# Reading the interface between a minibinder and a Bursaphelenchus UBC domain

The starting design was a 91-residue minibinder directed at a UBC core domain-containing protein from Bursaphelenchus.

Target sequence, possibly one domain of the full protein: MDIPCGTIPNESPSIASSRLLAEANFLKENPIEDCEAFPQFDDIMKWTAVVRGPKGSYYEGGTFFFEMHFSKDYPHIPPLLVFLTRIYHPRINVKGEIDLPMLNQLTWNPCGTVGDVLKGVRALLMEKIEEDDDKQEETIAREWTKRFAC

Starting binder sequence: RRRRRFRGGDGDGGDAAALRRFLALMRRLLRQLRRVQQQLPDALREVRAAVDDDDDDDDDIDEKRRFVQQLLRREEIIVRVINFAINYYLD

Co-folded model of the target and the binder:
Amino acid sequence: MDIPCGTIPNESPSIASSRLLAEANFLKENPIEDCEAFPQFDDIMKWTAVVRGPKGSYYEGGTFFFEMHFSKDYPHIPPLLVFLTRIYHPRINVKGEIDLPMLNQLTWNPCGTVGDVLKGVRALLMEKIEEDDDKQEETIAREWTKRFAC
Amino acid sequence: RRRRRFRGGDGDGGDAAALRRFLALMRRLLRQLRRVQQQLPDALREVRAAVDDDDDDDDDIDEKRRFVQQLLRREEIIVRVINFAINYYLD
Repeated sequence: MDIPCGTIPNESPSIASSRLLAEANFLKENPIEDCEAFPQFDDIMKWTAVVRGPKGSYYEGGTFFFEMHFSKDYPHIPPLLVFLTRIYHPRINVKGEIDLPMLNQLTWNPCGTVGDVLKGVRALLMEKIEEDDDKQEETIAREWTKRFAC
Repeated sequence: RRRRRFRGGDGDGGDAAALRRFLALMRRLLRQLRRVQQQLPDALREVRAAVDDDDDDDDDIDEKRRFVQQLLRREEIIVRVINFAINYYLD
């Protein structure tokens, strides 16, 4: 019988924070290549991620920062991601908000981890931009990477 | 000081692999910080030149000012990320 360190109203660790502490330890022991992620100071509900642009992508050579904001309903509700590094991508807007399918509340898998999110972001950066016949989007993405992520 | 060793001598959070990953991260972040700081003087000079131009183009001046703001924001973000990483790995 696994009884967490007693649930005391308003003063006990939340399920979300306990899960995120375990995930932080797991990532420390099982690092993901080209990805770093860790809590910001003492706030286990707010993380910083550092992701290198994948080789072969428009983002190659770049280093990208984003934040992950977790609610008390995590892992039942996905984290909110906000890119801090300026990036040109059809699924990342000027405010740094990302449209990553796995983070859609309708399709989010509560068994998903921060590690899965990091891999999902890198996979999104690997995707080619559709309907880019004269490579205008690719050119802009590469120029922004050089300008804002190197 | 690119080869400054981490010598706690205690080993409790100082796994050699973890320390090497932390130091590699710090080198990358510091390199990026240096690049941003090296770009800033030229960016500021471009704003000043655009403001002093008799053919003041408000859109051009605004674009150059936005670039300076972006450099300052990048500097701030990199410094914060460095501090977060130090706190997490050396805690």

All structures and binding effects here were computed and would need experiments to confirm them.

The binder laid two helices across the target. On the first, Arg21 formed a salt bridge with target Glu36, while Arg28 sat close to the like-charged target Arg52. On the second, Ile77, Ile78 and Val81 gathered around target Phe65, and Phe84, Ala85 and Tyr88 covered target Phe38. Binder Gln70 and Arg74 reached the target's C-terminal end, near Phe148.

Each design below was made from the working design, the best one up to that point, and compared with it.

## 1. Ile78Phe

The predicted annotation for Ile78Phe was affinity-neutral. Both side chains rested against target Phe65 from the second helix, so the larger ring found no new partner. Elsewhere, binder Gln32 and Tyr88 lost hydrogen bonds to the target backbone. Isoleucine was retained.

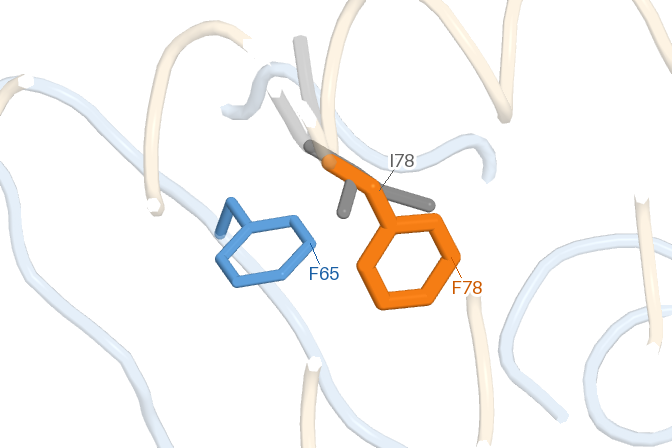
Ile78Phe beside target Phe65, with the old side chain in gray, the new one in orange and target residues in blue. Here and below, any dashes link polar atoms that lie close in one sampled model; the discussion ignores those that don't recur across predictions.

## 2. Ala18Ile

The model suggested that Ala18Ile left affinity higher than before. Alanine, on the first helix, had made no steady contact. Isoleucine reached target Lys28, and binder Tyr89 now touched that residue too. Lysine carries its charge on a long hydrocarbon stem, which probably offered the branched side chain a nonpolar surface. This became the working design.

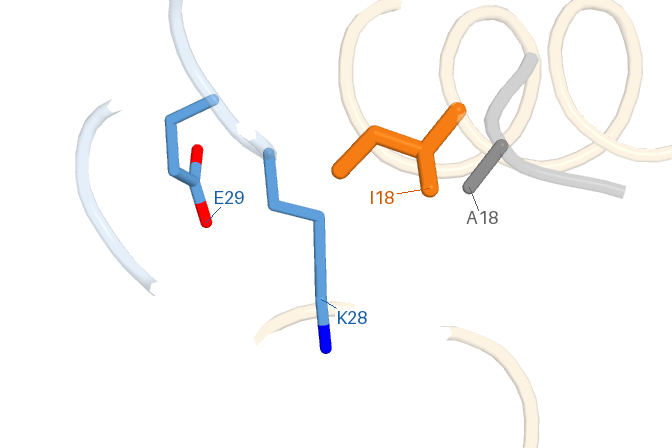
Ala18Ile with target Lys28 and Glu29.

## 3. Ile18Glu and Arg21Ser

With Ile18Glu and Arg21Ser adopted together, the target was expected to be held far more weakly. The swaps replaced the nonpolar partner of target Lys28 and the arginine that met target Pro31 and Glu36. The binder had no reliable placement, and neither swap could be blamed individually. Both were dropped.

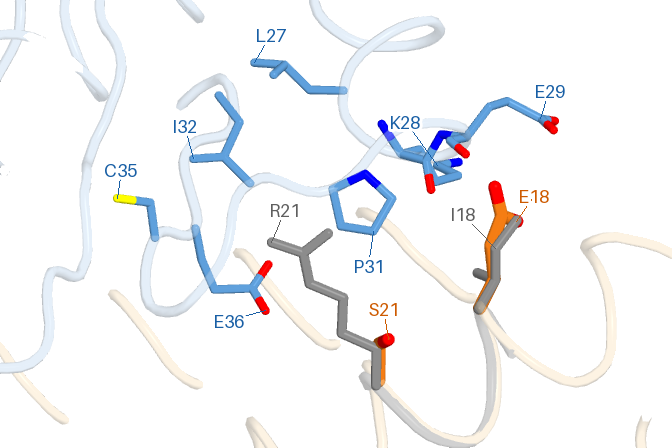
Ile18Glu and Arg21Ser laid onto the earlier pose, near target Lys28, Pro31 and Glu36.

## 4. Arg74Lys

Against the working design, Arg74Lys likely lost on predicted binding. In that design, the arginine on the second helix only grazed target Phe148, Ala149 and Cys150, whereas lysine hydrogen-bonded to the Cys150 backbone. These contacts did not explain the loss, though keeping the positive charge was evidently not enough. Arginine stayed.

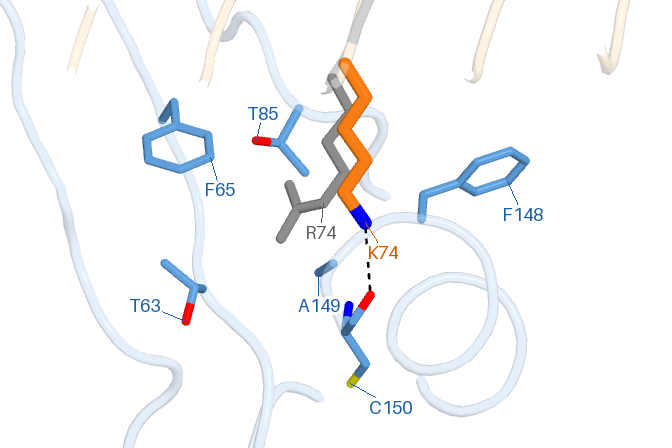
Arg74Lys near target Phe148, Ala149 and Cys150.

## 5. Arg21Tyr

Arg21Tyr was annotated as strongly affinity-reducing in the prediction. Tyrosine still touched target Pro31 and Glu36 and added a hydrogen bond to the backbone of target Cys35, but the salt bridge was gone. The carboxylate of Glu36 was probably left without a good polar partner at this position. The swap was discarded.

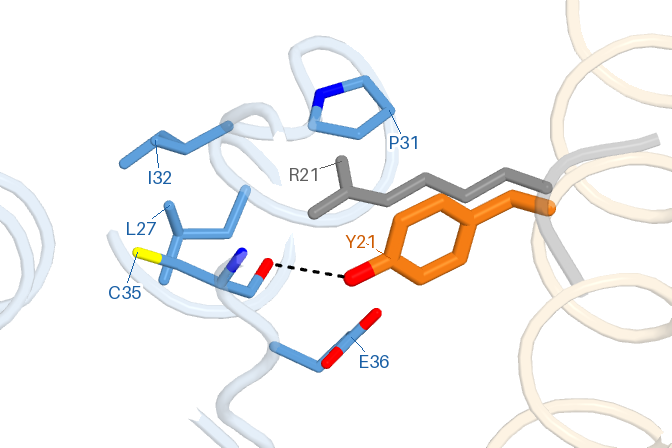
Arg21Tyr with target Pro31, Cys35 and Glu36.

## 6. Ile18Gly and Tyr88Met

For Ile18Gly with Tyr88Met, the model put affinity far lower than before, and it could not settle on a bound arrangement. Glycine removed the side chain facing target Lys28. Methionine lacked both the ring that had lain against target Lys28, Phe38 and Pro39 and the hydroxyl that could bond to the target Ala24 backbone. Their effects could not be separated, and neither was kept.

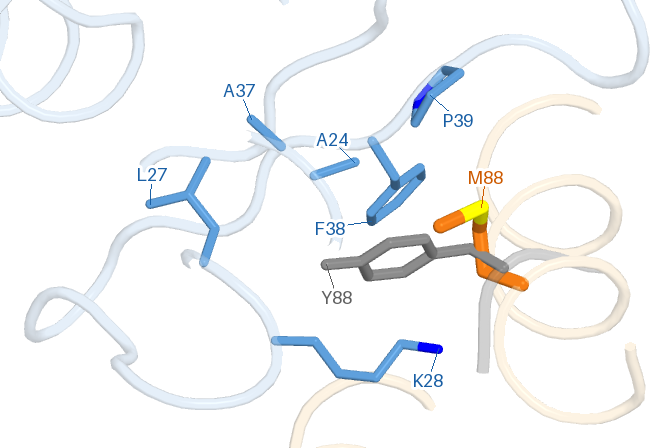
Tyr88Met laid onto the earlier pose, among target Ala24, Lys28, Phe38 and Pro39.

## 7. Arg21Pro and Ala85Ser

Had Arg21Pro and Ala85Ser been adopted, the predicted hold on the target would have been much weaker. No dependable pose emerged. Proline could not bridge to target Glu36 and tends to disrupt helices, while serine put a polar group where alanine had met target Phe38. Either might have contributed, and the pair was set aside.

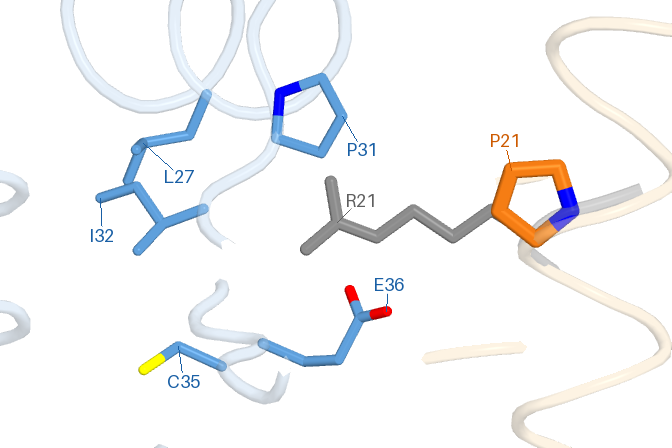
Arg21Pro laid onto the earlier pose, near target Pro31 and Glu36.

## 8. Ile18Asp

Compared with the working design, Ile18Asp lost heavily on computed binding. Aspartate still touched target Lys28 but formed no salt bridge, and binder Tyr89 lost its contact with that lysine. The position seemed to suit a nonpolar group better than an opposite charge, perhaps also because target Glu29 lay nearby. Isoleucine remained.

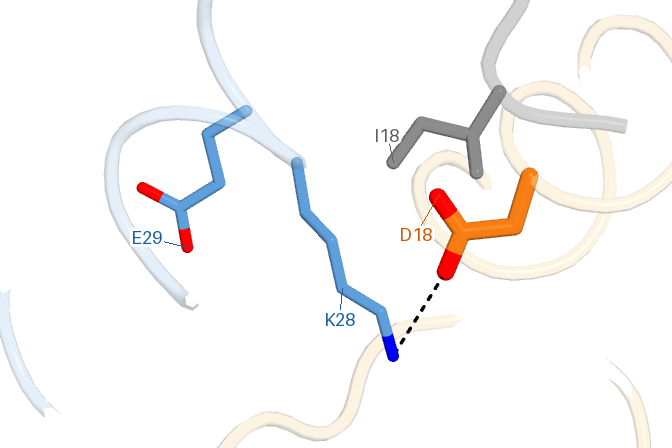
Ile18Asp beside target Lys28 and Glu29.

## 9. Arg21His

The computed annotation for Arg21His was roughly affinity-neutral. Histidine kept the contact with target Pro31 and replaced the salt bridge to Glu36 with a hydrogen bond. Meanwhile, binder Arg28 formed its own salt bridge to Glu36, binder Tyr89 lost its bond to it, and binder Ile18 reached target Glu29. Unlike tyrosine, histidine bonded directly to Glu36, which may explain why it was tolerated. The working design kept Arg21.

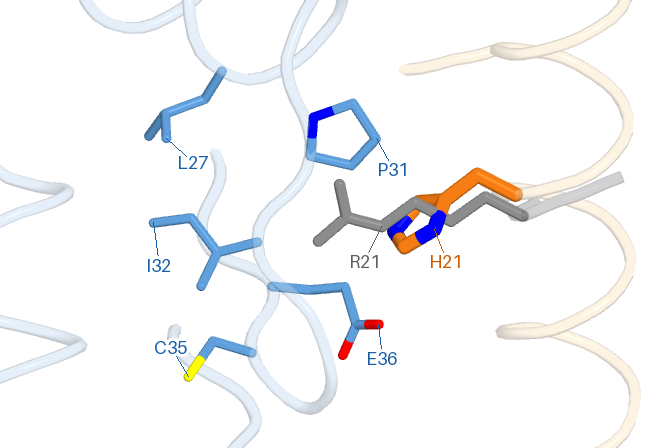
Arg21His with target Pro31 and Glu36.

## 10. Tyr88Glu

The model indicated that Tyr88Glu left affinity far below its previous level, with no trustworthy placement of the binder. Tyrosine had sat among target Ala24, Lys28, Phe38 and Pro39 and bonded to the Ala24 backbone. A charged carboxylate was presumably a poor substitute for a broad ring in this largely nonpolar niche, even with a lysine close by. Tyrosine was kept.

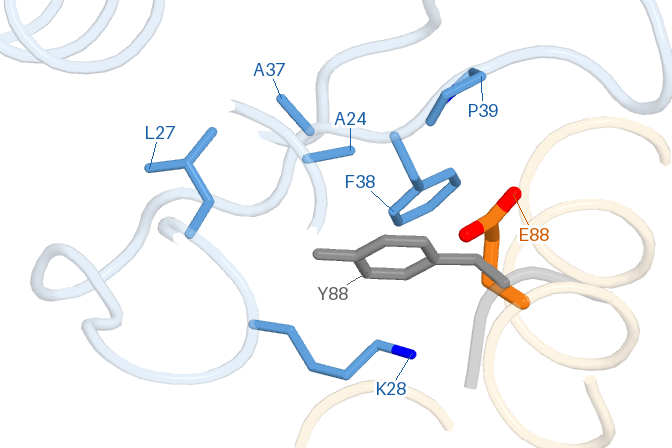
Tyr88Glu laid onto the earlier pose, among target Ala24, Lys28, Phe38 and Pro39.

## 11. Arg21Leu

If Arg21Leu were adopted, the target was predicted to be held far more loosely. The binder's position became uncertain. Leucine could in principle cover target Pro31, but it had no way to bond to Glu36. Read alongside tyrosine and histidine, this suggested that position 21 needed a polar link to that glutamate. The swap was not kept.

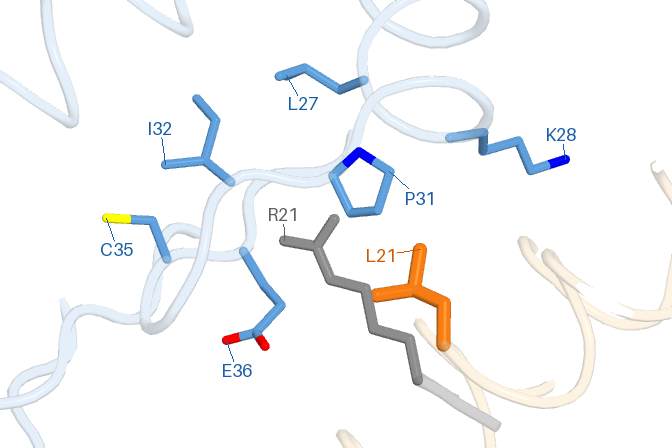
Arg21Leu near target Pro31 and Glu36.

## 12. Val81Gln

Set against the working design, Val81Gln likely lost on modelled binding by a wide margin. Valine had sat against target Thr48 and Phe65, in the middle of the second helix's nonpolar face. No convincing complex was predicted with glutamine, whose longer, polar side chain was probably hard to bury there. Valine stayed.

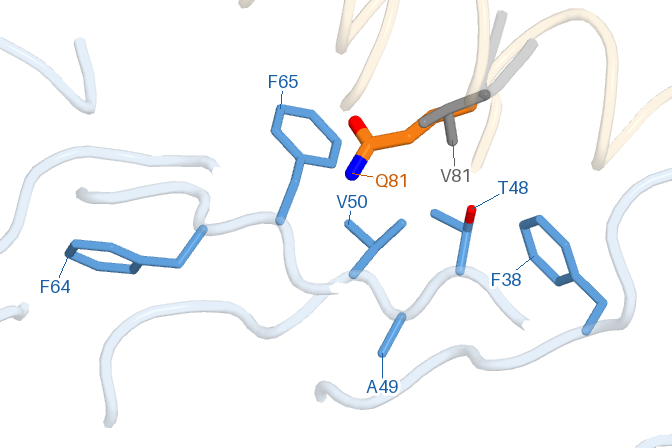
Val81Gln laid onto the earlier pose, near target Phe38, Thr48 and Phe65.

## 13. Arg28Glu

The predicted annotation for Arg28Glu was affinity-enhancing. The binder's arginine had pressed against target Arg52, bringing positive charges together. Glutamate kept that contact, formed a salt bridge with Arg52 and hydrogen-bonded to target Thr63. Turning repulsion into attraction was the likely source of the gain. This became the working design, carrying Ile18 and Glu28.

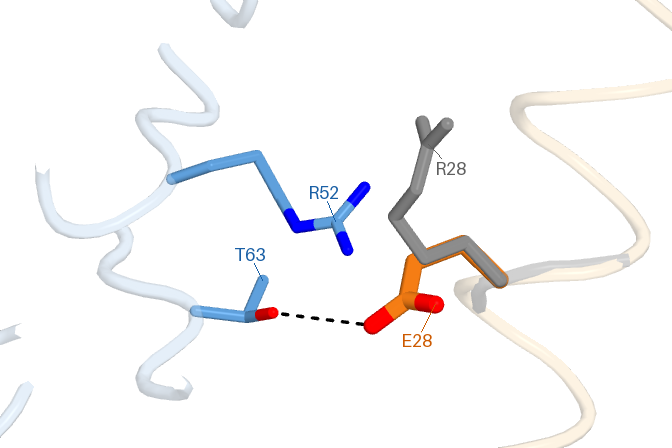
Arg28Glu with target Arg52 and Thr63.

## 14. Glu28Arg and Arg74Leu

According to the model, Glu28Arg with Arg74Leu left affinity much lower than before. Arg28 again faced target Arg52. Leucine touched target Phe65 but gave up the hydrogen bonds that Arg74 had been making to the backbone of target Thr63, Phe148 and Ala149. The binder shifted, and its Ile18 and Phe67 lost contact with target Lys28 and Arg147, respectively. Undoing the previous swap presumably accounted for some of the loss, but leucine was never tried alone. Both swaps were discarded.

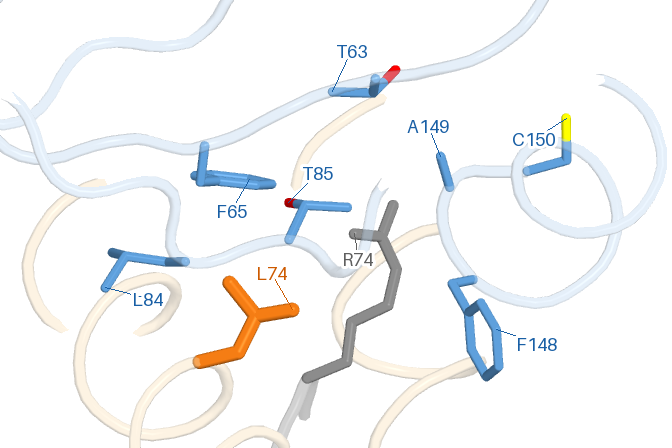
Arg74Leu near target Thr63, Phe65, Phe148 and Ala149.

## 15. Gln70Tyr and Asn87Tyr

With Gln70Tyr and Asn87Tyr in place, the target was expected to be held more tightly. On the second helix, Tyr70 kept glutamine's contacts with target Arg86 and Phe148 and added hydrogen bonds to their backbones. Farther along, Tyr87 extended asparagine's contact with target Phe41 to Asp42. Binder Gln39 gained a bond to the target Arg147 backbone, and binder Arg74 traded its bond to Phe148 for one to target Thr85. The larger rings plausibly covered more of the site's edges, though neither could be credited alone. Both entered the working design.

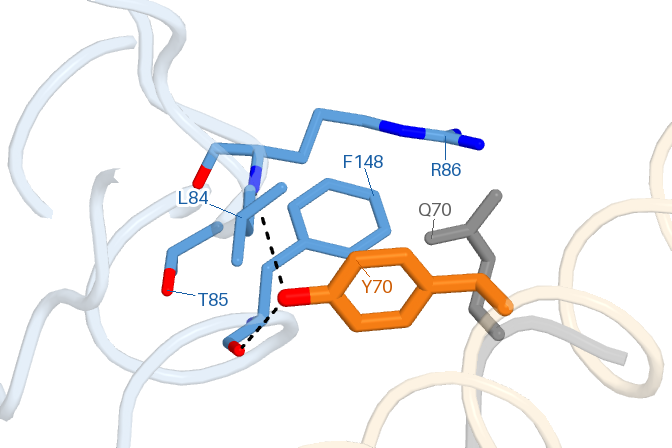
Gln70Tyr with target Arg86 and Phe148.

## 16. Glu46Asp

Against the working design, Glu46Asp likely tied on predicted binding. Neither residue made steady contact with the target from this spot on the first helix, so shortening the side chain while keeping its charge had little to disturb. Glutamate was retained.

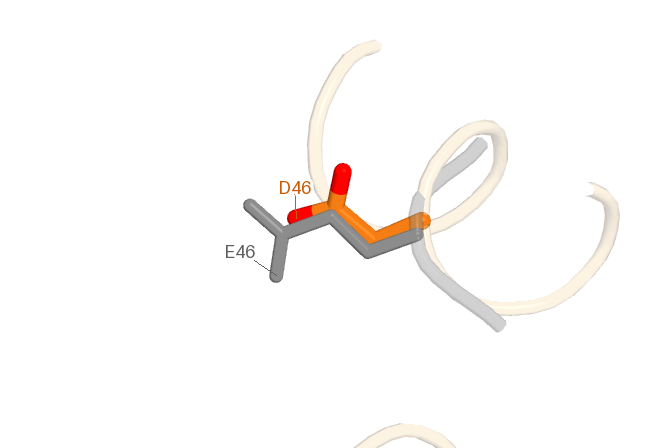
Glu46Asp, with no target residue close enough to be drawn.

## 17. Phe84Tyr

Phe84Tyr was annotated as affinity-neutral in the prediction. Either ring nestled among target Phe38, Gln40, Phe41 and Thr48, and the added hydroxyl made no hydrogen bond to the target. Binder Arg74 regained its bond to the target Phe148 backbone, without evident benefit. Phenylalanine stayed.

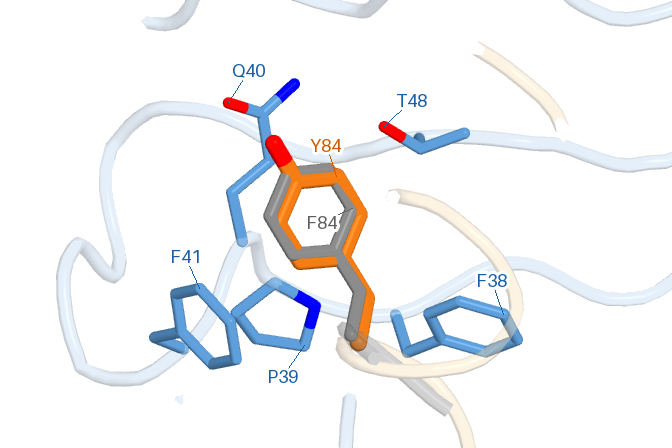
Phe84Tyr among target Phe38, Gln40, Phe41 and Thr48.

## What the predictions favored

The best overall was design 15, which combined Ala18Ile, Arg28Glu, Gln70Tyr and Asn87Tyr. Its interface was modelled with confidence, and its predicted binding was far better than that of the starting design.

Final binder sequence: RRRRRFRGGDGDGGDAAILRRFLALMRELLRQLRRVQQQLPDALREVRAAVDDDDDDDDDIDEKRRFVQYLLRREEIIVRVINFAIYYYLD

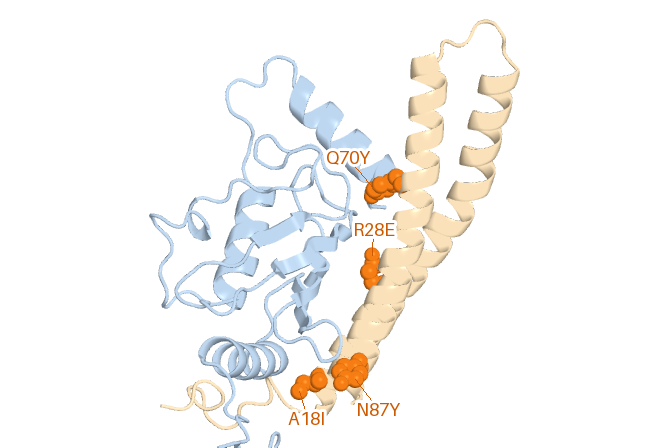
The final complex, with the target in pale blue, the binder in pale orange and side chains that differ from the start as orange spheres.

The predictions favored a nonpolar center over target Phe38 and Phe65, supplied by binder Leu25, Leu29, Ile77, Ile78, Val81, Phe84 and Ala85. Phenylalanine at 78 or tyrosine at 84 was tolerated without gain. Around target Lys28, the preference was for nonpolar bulk at binder position 18 and the tyrosine at 88.

Polar positions needed specific partners. Binder position 21 did best with arginine or histidine bonding to target Glu36. Position 28 favored an acid facing target Arg52, although the final model showed contact there without a steady salt bridge. Arginine was preferred at 74, near the target's C-terminus, and tyrosines at 70 and 87 helped as a pair.

The predictions argued against aspartate at 18, glutamate at 88, glutamine at 81, lysine at 74, a positive charge facing target Arg52, and side chains at 21 that failed to bond to target Glu36.